Scientist: The site on this bacterial DUF985 domain-containing protein mixes strand backbone, aromatic rings and polar side chains. A nanobody has to compensate for the water it displaces from those polar groups while also fitting the rings.

The target sequence is MGQPQTAEGWISALDLQPHPEGGFYREIYRADGMVTAGDRQRSASTAIYYLLRAGERSRLHRLKSDELWHFYAGQPLTVHQLIPEQGYQTLTIGADLSQGQQLCGAVPAGVWFGATVAAETGFSLVGCTVAPGFSFEDFEMAEAEVLLQLFPRSRSLIEQLT

The starting nanobody is QVQLQESGGGLVQPGGSLRLSCAASGFTINQFIMSWVRQAPGEGREWVSDIHPFGDDTFYADSVKGRFTIARDNVKNTLYLLMDSLKSDDTAVYYCARVLNSFPVPDGKADHWGQGTQVTVSS

With each chain numbered sequentially, rather than by an antibody scheme, how do they meet?

Colleague: The complexes are computed models, so every structure and binding outcome is a prediction, not a measurement. The binder's CDR2 lies against target Y88 and the helix around S156. CDR3 pairs with the strand carrying target Y88 and T90, while CDR1 reaches target V117.

Scientist: Could you tell me whether D57->Q with H112->N is likely to hurt the interaction?

Colleague: Yes, it is predicted to hurt badly. In the starting design, CDR2's D57 hydrogen-bonds to the backbone of target R155 and S156 and to the S156 side chain, while CDR3's H112 rests against target Q99. The variant cannot be placed reliably. A longer, neutral glutamine may fit that helix poorly, but either change could be responsible.

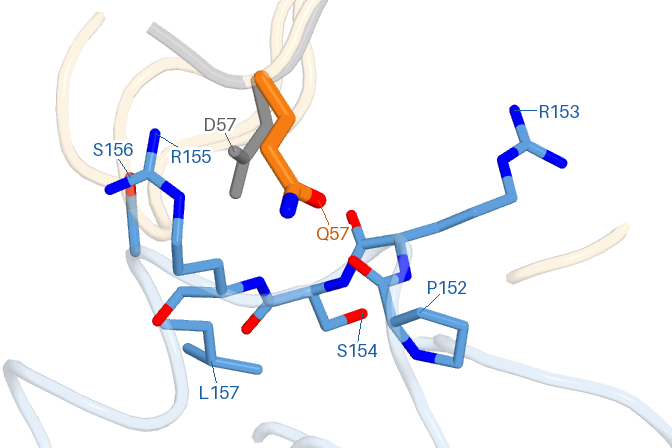
D57->Q overlaid on the earlier pose near target R155 and S156, with the old side chain gray, the new one orange and target residues blue. The close-ups each come from a single predicted structure, whose polar contacts are dashed; only those that persist from model to model count as bonds in the text.

Scientist: Is the variant with P53->N and L100->Q a stronger binder?

Colleague: No, it is predicted to be far weaker than the start. CDR2's P53 sits against target Y88, and CDR3's L100 pairs backbone to backbone with target T90. The new contacts are uncertain. Glutamine can make the same backbone bond, so lost nonpolar surface or altered loop shape seems a likelier cause.

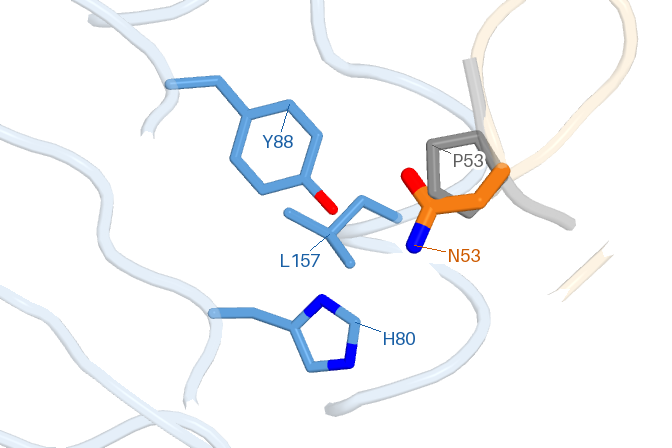
P53->N overlaid on the earlier pose, beside target H80, Y88 and L157.

Scientist: How does P53->N look when paired with H52->L?

Colleague: Poor; predicted binding deteriorates, so the start remains the best design so far. Both original CDR2 residues lean on target Y88, and no dependable arrangement emerges for their replacements. Proline restricts backbone motion, which may help hold this loop, though the pairing does not isolate its effect.

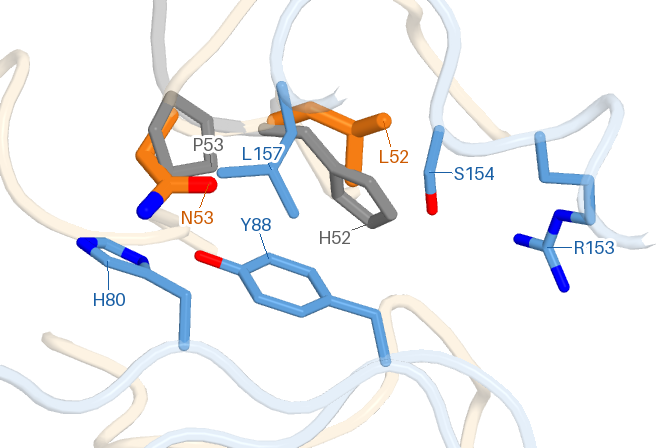
P53->N and H52->L overlaid on the earlier pose, near target Y88 and R153.

Scientist: Is F103->N likely to hurt the interaction?

Colleague: No, it is actually predicted to help, and this becomes the best design so far. CDR3's F103 only grazes target R153, and asparagine lightly brushes target E85, Q86 and R153. A small amide may suit those polar surroundings better than an underused ring. Yet the binder shifts, losing hydrogen bonds to target Q99, V117 and R155, so the contacts alone don't explain the gain.

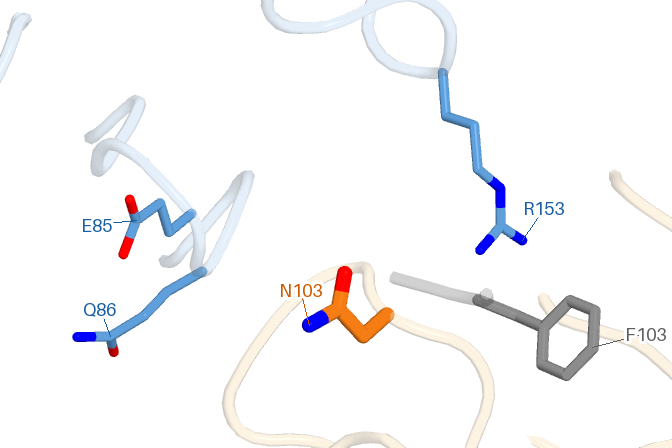
F103->N near target E85, Q86 and R153, with the old binder overlaid on the new pose.

Scientist: Keeping N103, do H52->I and F59->Q make a stronger binder?

Colleague: No, a much weaker one in the models. Binder H52 now contacts target Y88 and R153; isoleucine keeps Y88 but trades R153 for S154. Binder F59, also in CDR2, lies against R153, which glutamine hardly reaches. The binder moves and gains hydrogen bonds elsewhere, but its D57 loses one to target S156. Reduced packing around the arginine may contribute.

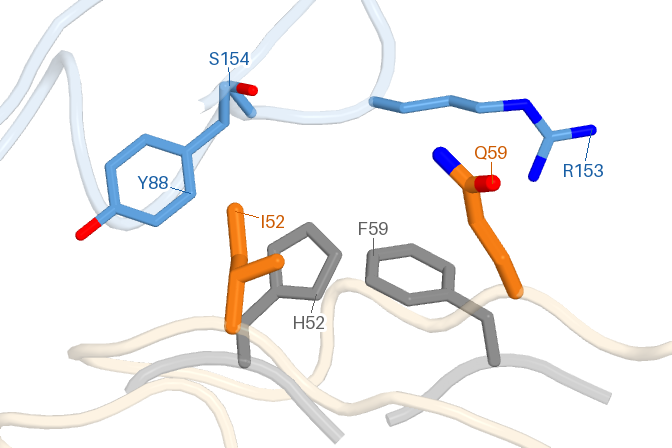
H52->I and F59->Q beside target Y88, R153 and S154.

Scientist: How do F27->S and N101->I look for binding?

Colleague: Poor; computed binding falls. CDR1's F27 skims the target loop from S98 to G100, while serine skims only Q99. CDR3's N101 contacts target Q86 and Q89, and isoleucine retains only Q89. An amide may suit those glutamines better, but the changes aren't separated. New hydrogen bonds to target T116 and T90 don't rescue the design.

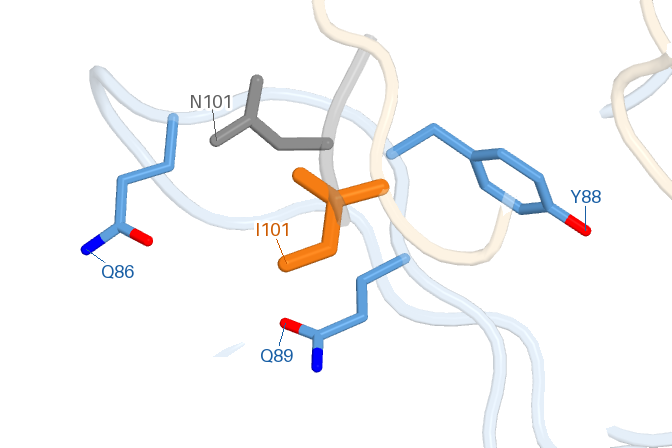
N101->I beside target Q86, Y88 and Q89.

Scientist: Would H52->M alone be likely to hurt the interaction?

Colleague: No, predicted binding stays about the same, and the best design so far keeps H52. Methionine preserves the contact with target Y88 but gives up R153. As the binder shifts, its Q31 gains hydrogen bonds to target T116 and V117, and its L100 to target T90, perhaps balancing that loss.

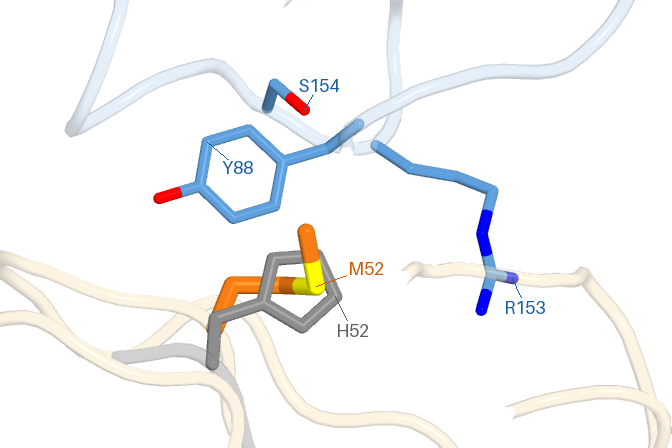
H52->M beside target Y88, R153 and S154.

Scientist: Is the variant combining H52->M and S102->E a stronger binder?

Colleague: Yes, it is predicted to be stronger, and both changes join N103 in the best design so far. Beforehand, CDR3's S102 hydrogen-bonds through its backbone to target R153. Glutamate forms a salt bridge with that arginine, rests on target G87 and hydrogen-bonds to the backbone of target Y88. Binder M52 again keeps Y88, and in the shifted complex binder V2 gains a bond to target Q99, and binder Q31 to target T116 and V117. Since methionine alone makes little difference, glutamate probably supplies the gain, plausibly by matching the arginine's positive charge.

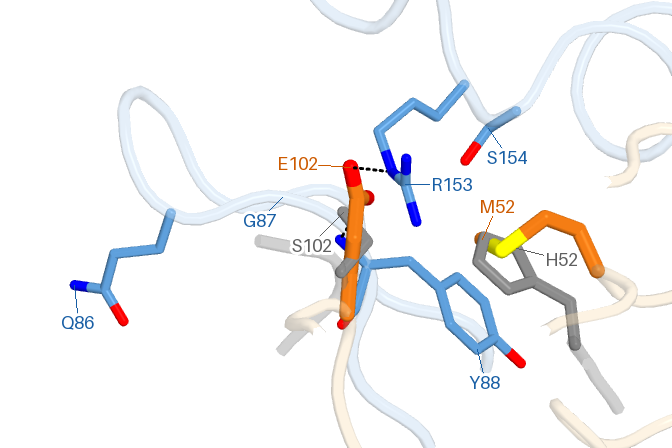
S102->E and H52->M beside target G87, Y88 and R153.

Scientist: From there, how do D50->Y and G55->A look?

Colleague: Very poor; modelled binding drops sharply. CDR2's D50 also forms a salt bridge with target R153, and tyrosine substitutes a hydrogen bond without the negative charge. Binder position 55 goes from grazing target S156 to bonding with it through the backbone, while binder V2 loses its bond to target Q99. The lost charge is a plausible cause, though alanine might also strain the loop.

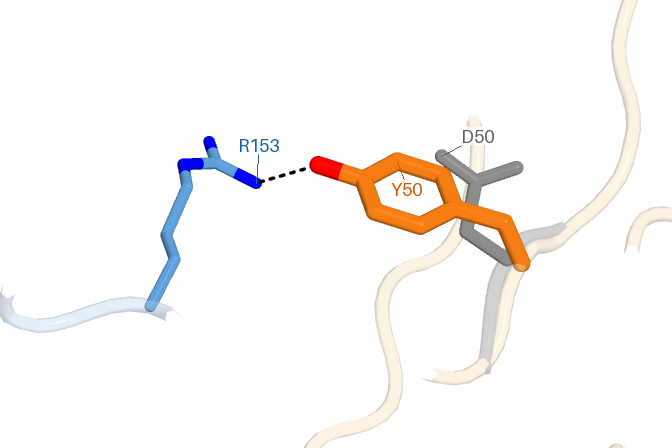
D50->Y beside target R153.

Scientist: Could you say whether F32->L is likely to hurt?

Colleague: No, the interaction is expected to stay much the same, and the change isn't kept. Either side chain at this CDR1 position rests against target T90, suggesting that nonpolar bulk suffices without a ring. Binder L100 and N101 gain hydrogen bonds to T90, while binder V2 loses its bond to target Q99.

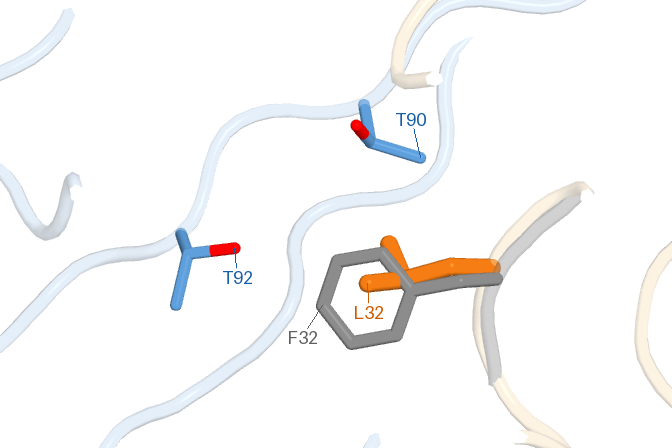
F32->L beside target T90 and T92.

Scientist: Is the D111->H variant a stronger binder?

Colleague: No, it is predicted to be weaker. Old and new residues alike only brush target G100 from CDR3. Binder V2 loses its bond to target Q99, but that also happens with F32->L at no evident cost, so the contacts leave this result unexplained.

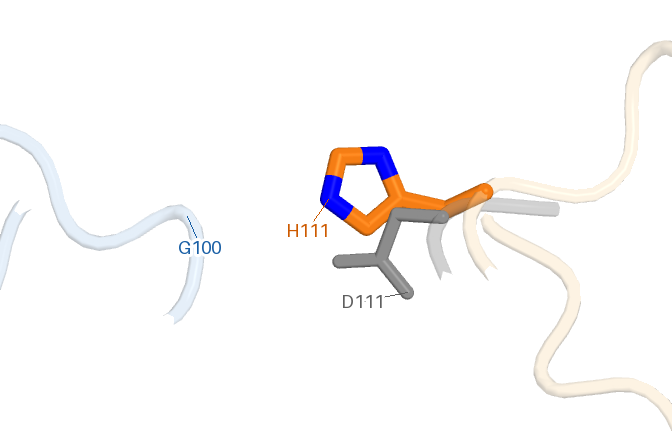
D111->H beside target G100.

Scientist: How does T28->S look for binding?

Colleague: Unremarkable, with predicted binding about unchanged, so T28 stays. This CDR1 threonine lightly touches target A118, A119 and E120, whereas serine makes no lasting contact. The missing methyl group apparently contributes little at this edge.

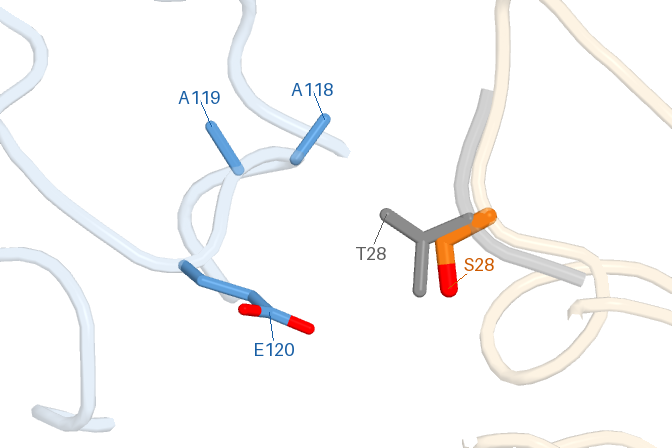
T28->S beside target A118, A119 and E120.

Scientist: Are P53->N and P104->G together likely to hurt the interaction?

Colleague: Yes, the predicted loss is large. Binder N53 still meets target Y88, and CDR3's position 104 goes from no stable contact to grazing target Q86. However, the binder shifts, its V2 leaves target Q99, and its Q31 loses a hydrogen bond to target T78. Removing both prolines may loosen the loops that align those contacts.

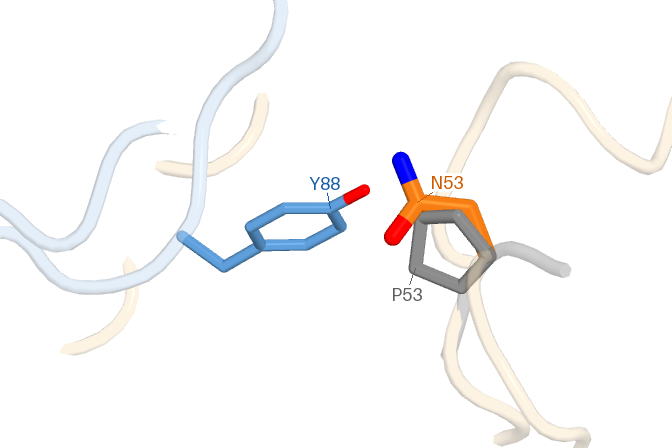
P53->N beside target Y88, with the old binder overlaid on the new pose.

Scientist: Does F32->D with D57->N give a stronger binder?

Colleague: No, it is expected to be far weaker. Binder F32 covers target T90, and binder D57 lies against target R155 while hydrogen-bonding to S156. The variant has no trustworthy placement. Putting a charge where phenylalanine or leucine fits could be costly, as could removing one near the start of a helix, where negative charge is often favorable.

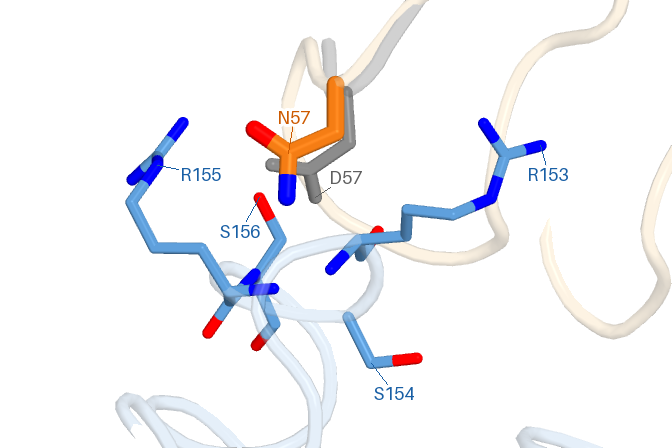
D57->N overlaid on the earlier pose, near target R155 and S156.

Scientist: How do M52->D and P53->N look?

Colleague: Very poor; predicted binding deteriorates greatly. Binder M52 and P53 both offer nonpolar surface to target Y88, and where their replacements sit is unresolved. Short polar side chains probably cover the ring less well. Every design containing P53->N fares worse, although it always comes with another change.

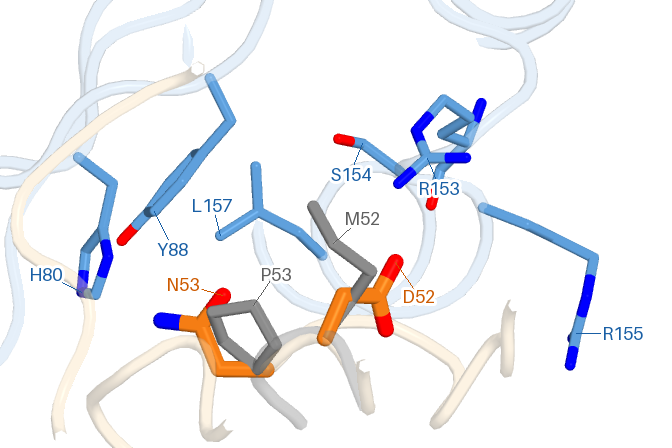
P53->N and M52->D overlaid on the earlier pose, near target H80, Y88 and R153.

Scientist: Would V99->I with E102->S be likely to hurt?

Colleague: Yes, severely, according to the prediction. Binder S102 keeps a hydrogen bond to the backbone of target Y88 but lacks glutamate's R153 salt bridge and G87 contact. In CDR3, V99 just reaches target T90, while isoleucine has no consistent partner. Binder F32 also loses T90, and binder V2 its bond to target Q99. This fits a role for glutamate, though the larger isoleucine may share the blame.

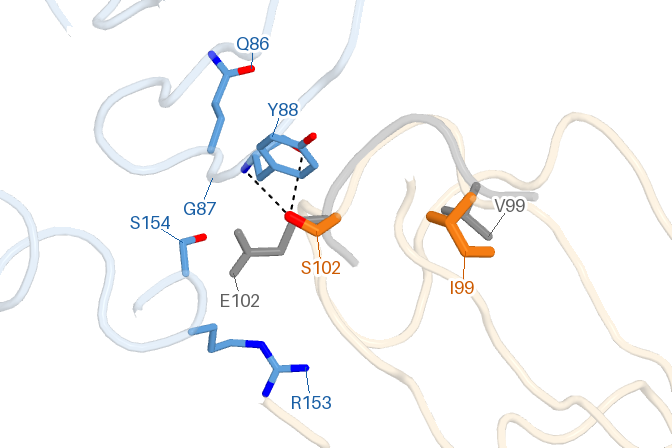
E102->S and V99->I, with target G87, Y88 and R153.

Scientist: Which design comes out best overall?

Colleague: The one carrying H52->M, S102->E and F103->N. It is predicted to bind far better than the start, with moderate confidence in the modelled interface.

Its sequence is QVQLQESGGGLVQPGGSLRLSCAASGFTINQFIMSWVRQAPGEGREWVSDIMPFGDDTFYADSVKGRFTIARDNVKNTLYLLMDSLKSDDTAVYYCARVLNENPVPDGKADHWGQGTQVTVSS

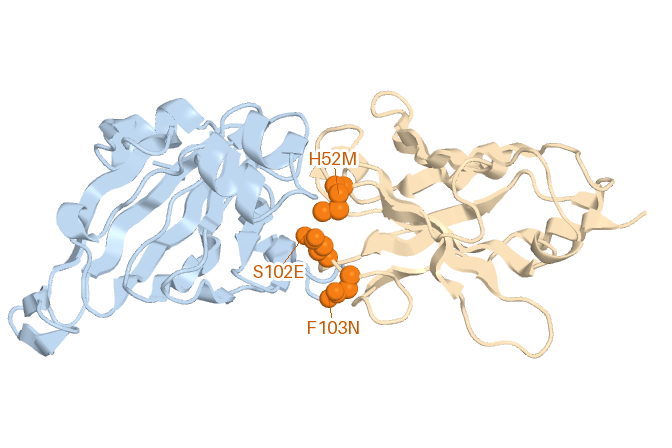
The whole final complex, with the target pale blue, the binder pale orange and the side chains from H52->M, S102->E and F103->N as orange spheres.

Scientist: So what does this target want from a binder?

Colleague: The predictions favor acidic side chains at binder positions 50 and 102 around target R153, with F59 alongside. They favor covering target Y88 with binder I33, P53 and methionine or histidine at 52, and meeting target T90 with phenylalanine or leucine at 32. CDR3 positions 100 and 102 pair with that strand's backbone, while a small amide does better than a ring at 103. Binder D57 hydrogen-bonds to the helix at target S156. Binder F54 packs near target H80 and L157, and binder Q31 bonds to target T78, T116 and V117, though neither position is varied.

The predictions argue against removing the binder's acids at 50, 57, 102 or 111, making its Y88 and T90 patches more polar, or replacing its loop prolines. Most of those warnings rest on paired changes, so they apply more firmly to the combinations than to any single residue.